Side chains at the interface of a minibinder and a MYND-type domain-containing protein

The surface covered by the binder was a largely helical face of a MYND-type domain-containing protein from Tulosesus angulatus, where nonpolar side chains lay among polar ones beside short loops. The binder had 77 residues. All structures here were computed, and every binding outcome was a prediction drawn from them, not a measurement.

Target sequence: MSDSEYYPECGMCFEAPGKQVCSGCHKARYCSRSCQERAWEIHIFKCNTTRKPKSYQLLVRDIAEDCISTNRKVLRDWGFDRCKTEREITYLFNVYVGTYKILDIPMKTLDQWRRSGVLFEELKKIHDGMPEEARGAYLPWLMKNKHILDPSPP

Starting binder: GLDVDDVAAQLPPDERERLLRTWARLERMAADTKRRYDASGSEEERAALEQLYIYVQWGLFAAVTPGATAVYFAKLQ

Structure prediction before any mutation:
């Protein structure tokens, strides 16, 4: 028969029992608050909640769909409205895609950097720490275009 | 994800050759990094090699996305 202590695995790490459940949908399970918070960037769009997603959560959805949305808050907060060409938009988007999906940095962390005014400086640290062969075109382009990450005018 | 061969097939010959050279170099770096990680007994060295491996994965990502990424800027204008 089933084990009385059996739990489905954590929906984020898949390495531990999912003893905690999302209070919003009662379906998603997590082993810890850390995993739950990490998963929220995607789960907010699947959860039965009336919360409005923040611009960084909308950006995560855009990354998952490989398509920049028309949401003006995303475009303003994340610098797309300061790009002059589709190529610049593509480069900027791919900076965020790579940082989130490859470097595994939470979008909430990038949002904290943005709100604190240090997003460019943190991305510069990442750029400078990479071997030149691994930098590609996106980060070197952004290092020469700091204004992209300046706040938009009101 | 993107397949490097599919991306390369869409490029002019000089860009295709550059992409495939870059890709091959980065794949060799990834393999060397993993070999050094597996052979290392030092926690500090293994952590540095993990970081290097992740940066090489960035390089592989960046190499293929310019040729295939068509970011659709949906209507706002």
């Amino acid at each position: 028969m089933s084990d009385s202590e059996y739990y489905p695995e954590c929906g984020m790490c898949f390495e531990a029992p999912g003893k905690q459940v999302c209070s919003g949908c009662h379906k998603a399970r997590y082993c810890s608050r850390s995993c739950q918070e990490r998963a929220w960037e995607i789960h907010i769009f699947k959860c039965n909640t009336t919360r409005k997603p923040k611009s960084y959560q909308l950006l995560v959805r855009d990354i998952a769909e490989d398509c920049i949305s028309t949401n003006r808050k995303v475009l303003r907060d994340w610098g797309f409205d300061r790009c002059k060409t589709e190529r610049e938009i593509t480069y900027l988007f791919n900076v965020y895609v790579g940082t989130y999906k490859i470097l595994d940095i939470p979008m909430k962390t990038l949002d904290q950097w943005r709100r604190s005014g240090v997003l460019f400086e943190e991305l510069k640290k990442i750029h400078d720490g990479m071997p030149e062969e691994a930098r590609g075109a996106y980060l070197p382009w952004l290092m020469k275009n700091k204004h992209i990450l300046d706040p938009s005018p009101p | 994800g993107l397949d490097v061969d599919d991306v390369a097939a869409q490029l002019p010959p000089d860009e295709r050759e550059r992409l495939l050279r870059t890709w091959a170099r980065l794949e060799r770096m990834a393999a060397d990094t993993k070999r050094r990680y597996d052979a290392s007994g030092s926690e500090e060295e293994r952590a540095a090699l993990e970081q290097l491996y992740i940066y090489v994965q960035w390089g592989l990502f960046a190499a293929v996305t310019p040729g295939a990424t068509a970011v659709y800027f949906a209507k706002l204008q």

The binder's third helix supplied most of the interface. Its I54, Y55 and W58 gathered around target L103, F61 lay across target N94, V97, G98 and I102, and A62, T65 and P66 met target Y138. From the second helix, L26 reached target A134. Each candidate was made by substitution in the incumbent, the best binder so far, and compared with it.

The binder carrying Y55R showed a large loss of predicted affinity. Tyrosine had covered target L103, G129, M130 and P131, whereas arginine kept only M130, and binder W58 lost its hydrogen bond to the backbone of target R135. A flexible, charged chain was probably a poor replacement for a ring on this nonpolar patch.

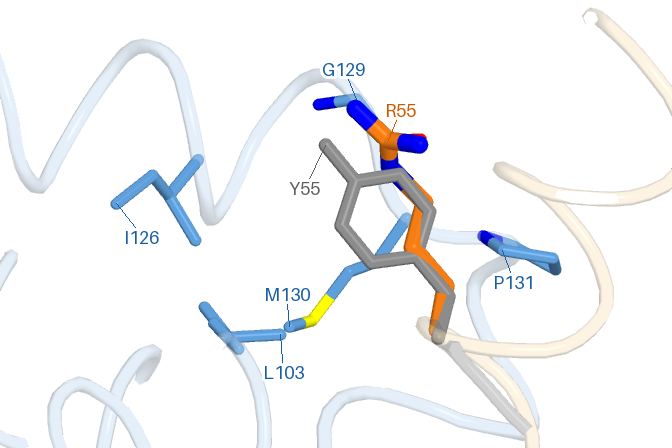
Y55R near target L103, I126, G129, M130 and P131, with the old side chain gray, the new one orange and target residues blue. In every panel, a dashed line is a polar contact in that particular model; the discussion ignores those that don't recur across predictions.

Against the incumbent, P66K was predicted to lose heavily on binding. Proline had rested against target Y138, and with lysine the model could not place the binder reliably. The charge may have been unwelcome in this aromatic neighborhood.

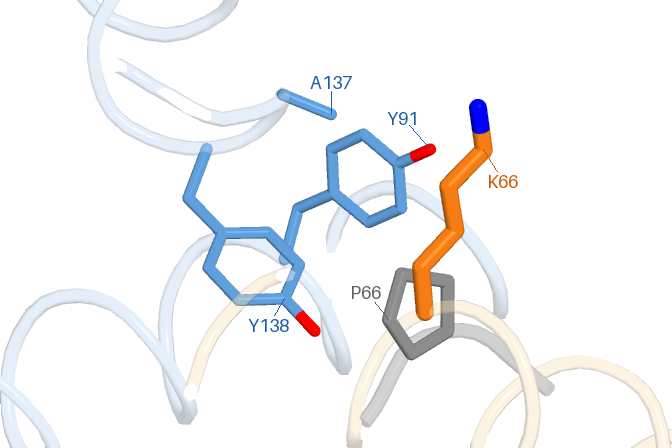
P66K with target Y91, A137 and Y138.

Introduced together, Y55W and A74K were a predicted setback. Tryptophan kept target G129, M130 and P131 but lost L103. Where alanine had grazed target I68, lysine touched target C67 and formed a salt bridge with E65, but also approached the like charge of R61. Either substitution could have been responsible.

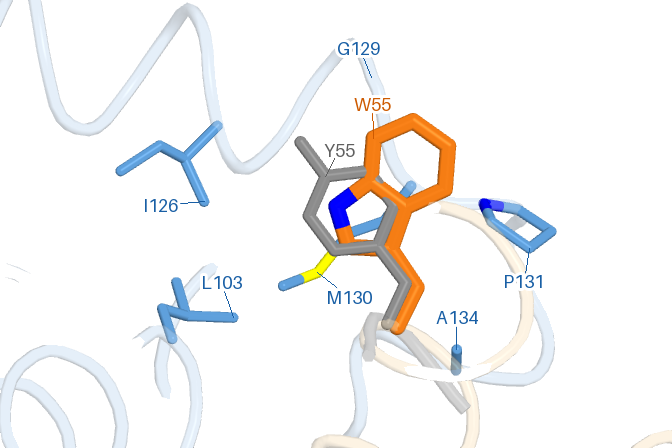
Y55W with target L103, I126, G129, M130, P131 and A134.

Benchmarked against the incumbent, the Q57N and A62Q variant ranked far lower for predicted binding. Position 57 only brushed target I102, before and after. Glutamine 62 kept alanine's contact with target Y138, hydrogen-bonded to its backbone and reached G136, but the binder shifted and its F61 left Y138. The larger residue may have crowded the interface, although its effect was not isolated.

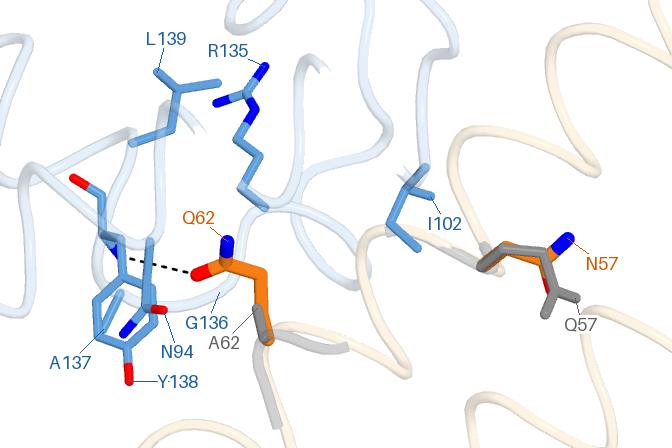
A62Q and Q57N with target N94, I102, R135, G136, A137, Y138 and L139.

With M29V, computed affinity fell sharply, and no dependable binding pose emerged. Methionine had made only glancing contact with target P131 and E133, too little to explain the result. Valine, branched close to the backbone, may have suited the binder's second helix poorly.

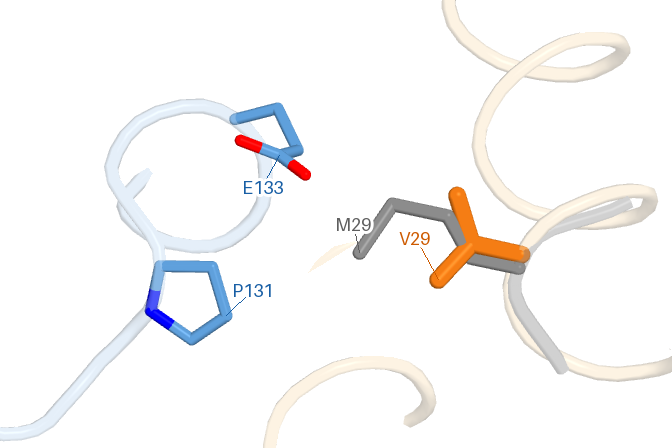
M29V with target P131 and E133.

The pair L52I and L76Q likely won on binding. Both contacts weakened: position 52 now only skimmed target P131, and glutamine 76 found no lasting partner where leucine had met target L75. Elsewhere, however, the backbone of binder A68 hydrogen-bonded to target T90, binder Y72 met target T70, and binder F73 met target C67. The end of the helix had apparently settled better, though neither substitution could be credited alone. This candidate became the incumbent.

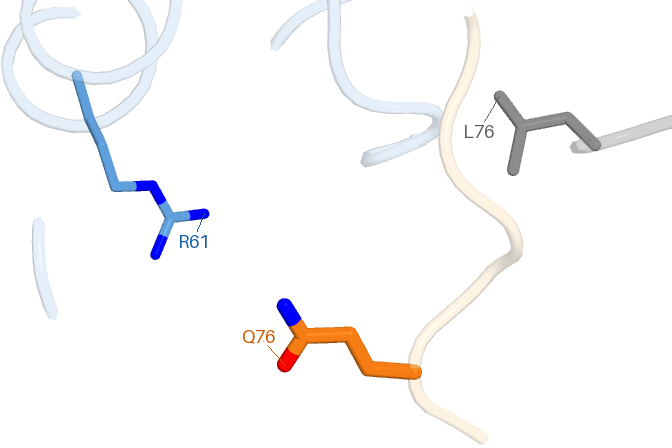
L76Q near target R61, with the old binder laid onto the new pose.

In this binder, Q57M with F61Q was a severe setback for modelled binding, leaving the pose uncertain. Q57 had scarcely reached target I102, whereas F61 had spanned target N94, V97, G98, I102 and Y138. Exchanging that broad ring for a polar amide was the likelier cause, but the pair could not be separated.

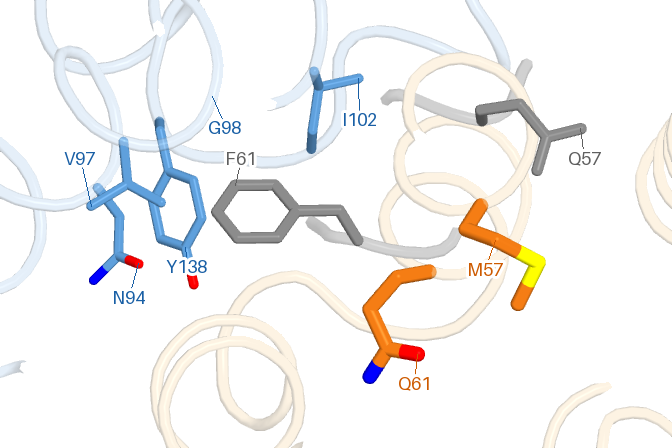
F61Q and Q57M with target N94, V97, G98, I102 and Y138.

The A70E variant ranked below the incumbent for predicted binding. Alanine had nestled against target I68, while glutamate ended up at the edge of target E86, another acid. Binder V71 took over I68, but the A68 hydrogen bond and the contacts of F61 with target N94 and Y72 with target T70 disappeared. In this pose, the new charge seemed to lack a favorable partner.

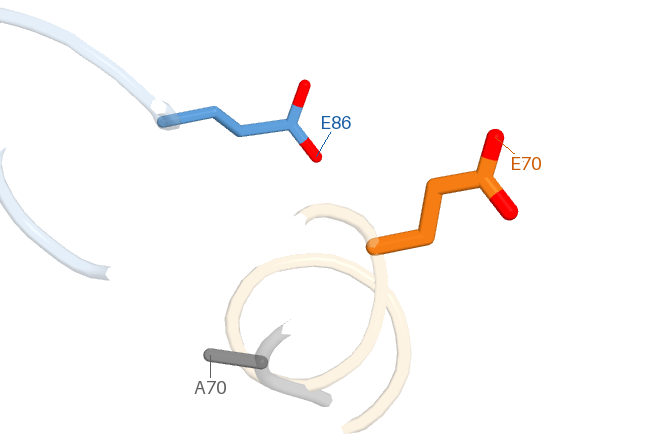
A70E near target E86, with the old binder laid onto the new pose.

The binder carrying I54S and K75L showed a loss of computed affinity. The small, polar serine hardly reached target L103, which isoleucine had contacted firmly. At position 75, a backbone hydrogen bond to target T70 gave way to a faint touch, and binder Y72 and F73 traded partners. Either weakened site might have accounted for the decline.

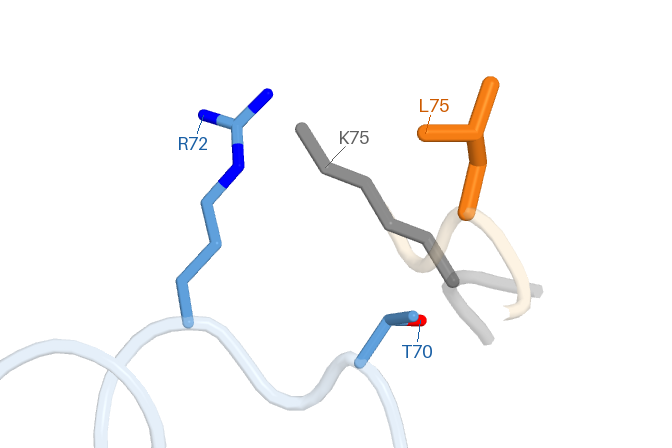
K75L with target T70 and R72.

Against the incumbent, W58Y likely lost on binding. Tyrosine retained target G98, L103, M130 and L139 and added I102, but gave up V95, T99 and the hydrogen bond to the R135 backbone. The backbone bond between binder G59 and target A134 also vanished. Tryptophan's larger ring system and its NH donor appeared to fit this pocket better.

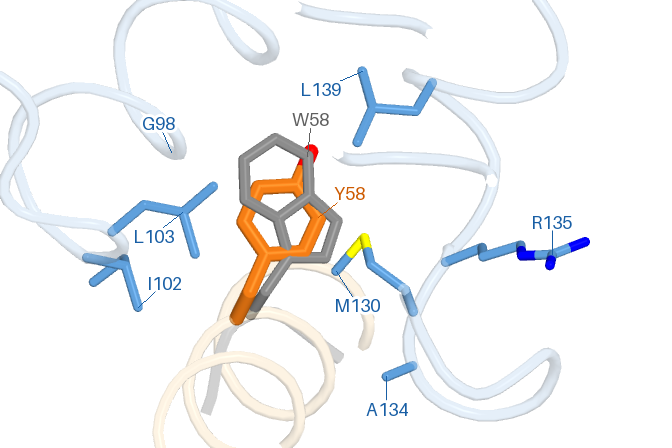
W58Y with target G98, I102, L103, M130, A134, R135 and L139.

Combining W58Y with F73M was a setback for predicted binding. Tyrosine behaved as before. Methionine kept neither phenylalanine's contact with target C67 nor its backbone hydrogen bonds to target T70, and binder F61 slipped from target N94 and Y138. Since W58Y was unfavorable alone, the cost of F73M remained unclear.

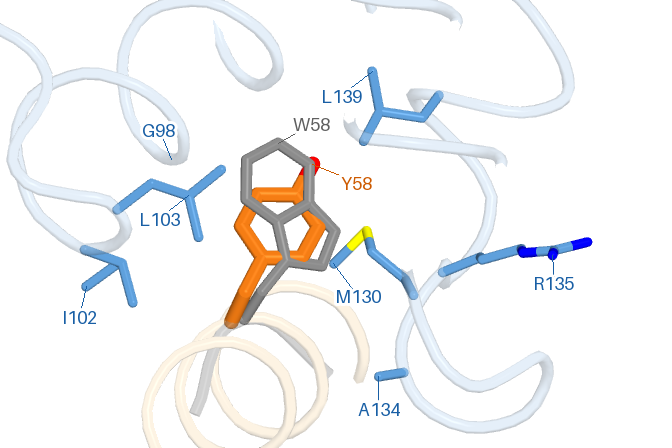
W58Y, from the paired substitution, with target G98, I102, L103, M130, A134, R135 and L139.

The A74E variant ranked lower for modelled binding. Alanine's backbone had hydrogen-bonded to target T70, but glutamate made no persistent contact, and binder F61, Y72 and F73 each lost a partner. The substitution seemed to unsettle the end of the helix while offering nothing in return.

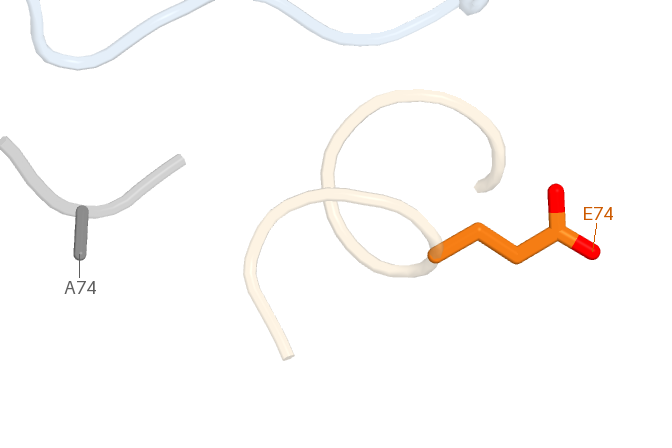
A74E, with the old binder laid onto the new pose and no target residue near enough to draw.

With A70G, expected affinity declined. The contact with target I68 went with the methyl group. Although binder P66 and V71 gained contacts, backbone hydrogen bonds from T65 to target Y138 and from A68 to target T90 were lost. Glycine's flexibility may also have loosened the helix.

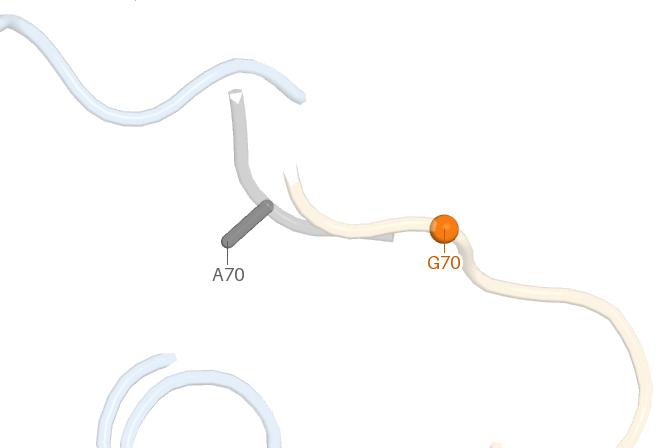
A70G, with the old binder laid onto the new pose and no target residue within drawing range.

R25Y was predicted to lose to the incumbent. Tyrosine lay more closely against target E133 than arginine had, but the binder moved, and its A68, Y72 and F73 lost their holds on target T90, T70 and C67. A local gain had apparently been outweighed at the far end of the interface.

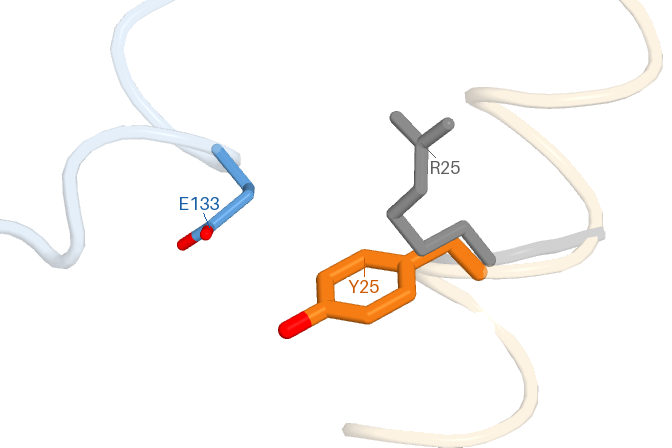
R25Y with target E133.

Introduced into this binder, L26K was a major setback for computed binding. Leucine had sat against target A134, and with lysine no trustworthy pose was found. The site probably needed a nonpolar side chain, since burying a charge costs it its surrounding water.

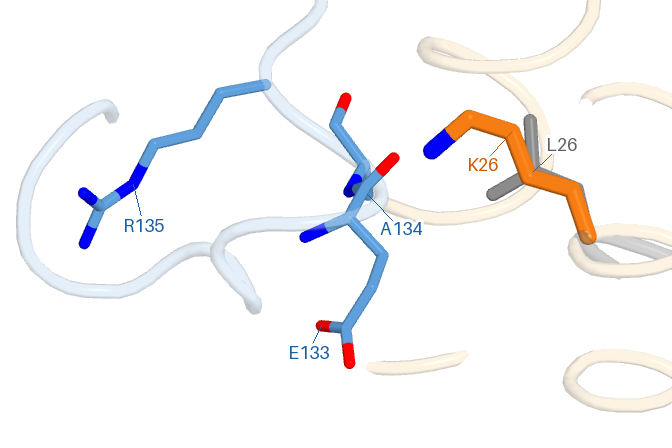
L26K with target E133, A134 and R135, the variant laid onto the earlier design's pose.

Benchmarked against the incumbent, the M29L and Q57E variant ranked far lower for predicted binding. Leucine kept target P131 but lost methionine's contact with E133, while glutamate pressed a charge against the nonpolar target I102. Hydrogen bonds from binder G59 to target A134 and from T65 to target Y138 broke. Both substitutions were plausible causes.

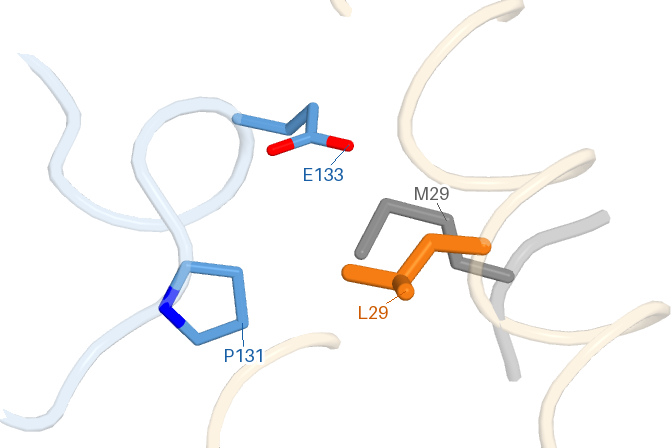
M29L with target P131 and E133.

The binder carrying P66M showed a gain in predicted affinity. Proline had by now only grazed target Y138, whereas methionine lay against target A137 and formed a backbone hydrogen bond to Y138. The pose shifted, releasing contacts of binder A68 and Y72 but bringing T65 against Y138 and F73 against target E86 and R87. Unlike lysine, methionine offered reach without charge, which probably suited the site. P66M was carried forward.

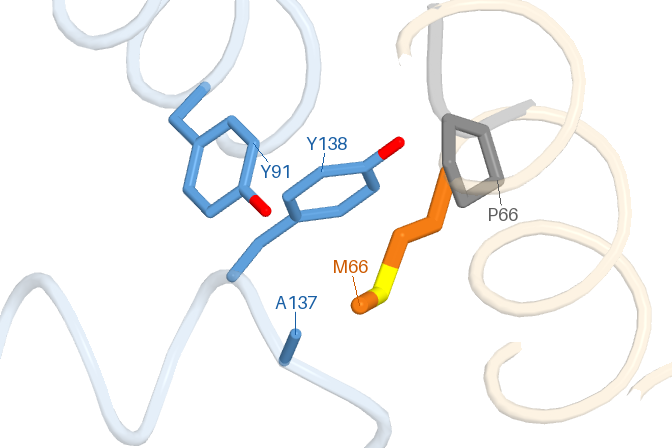
P66M with target Y91, A137 and Y138.

Against this new incumbent, A70E likely won on binding. Alanine had no stable partner in the shifted pose, and glutamate formed a salt bridge with target R87, although binder T65 packed less closely with target Y138 and M66 left A137. The substitution that had earlier approached an acid now met a base, which plausibly explained the reversal. It was retained.

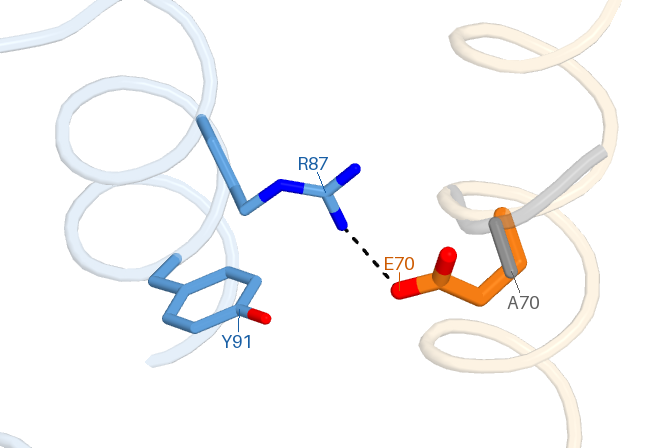
A70E with target R87 and Y91.

F61G was a large setback for predicted binding. Phenylalanine had covered target N94, V97, G98 and I102, and glycine left only a trace of contact with I102. New hydrogen bonds from binder T65 and T69 to target Y138 did not compensate. This single substitution supported the inference that the site needed a bulky nonpolar group.

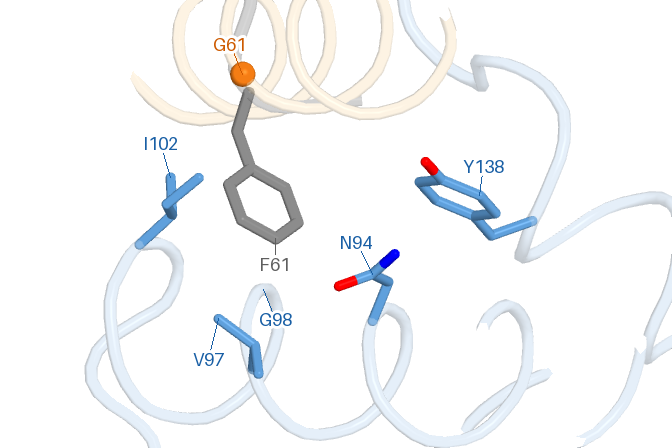
F61G with target N94, V97, G98, I102 and Y138.

The best design overall therefore carried L52I, P66M, A70E and L76Q. It ranked far above the starting binder for predicted binding, and its interface was modelled with confidence.

Final binder: GLDVDDVAAQLPPDERERLLRTWARLERMAADTKRRYDASGSEEERAALEQIYIYVQWGLFAAVTMGATEVYFAKQQ

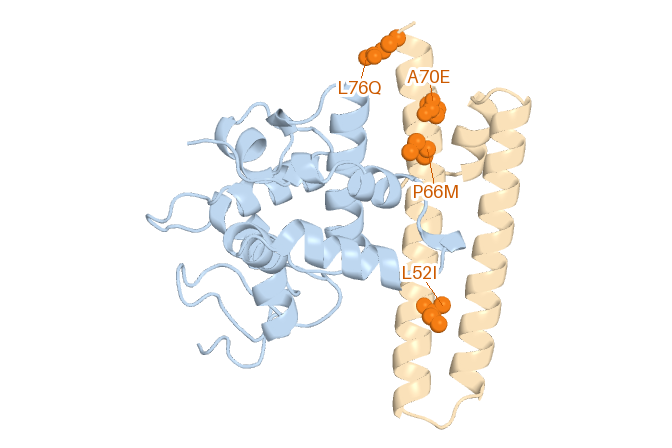
The final complex, with the target pale blue, the binder pale orange and the side chains that differ from the start as orange spheres.

The predictions favored an aromatic core on the binder's third helix: Y55 over target L103 and G129 to P131, W58 among target G98, L103, M130 and L139 with a hydrogen bond to the R135 backbone, and F61 across target N94, V97, G98 and I102. Nonpolar L26 and M29 supported it from the second helix, beside target A134 and E133. Binder I54, Q57 and A62 seemed worth keeping, though they were changed only in pairs.

Farther along, the models favored a hydrogen bond from binder T65 to target Y138, an uncharged methionine at 66 against target Y91 and Y138, and a glutamate at 70, provided the pose brought it to target R87. They disfavored positive charge at binder positions 26, 55 and 66, smaller side chains at 29, 58 and 61, and new contacts gained at the expense of the established interface.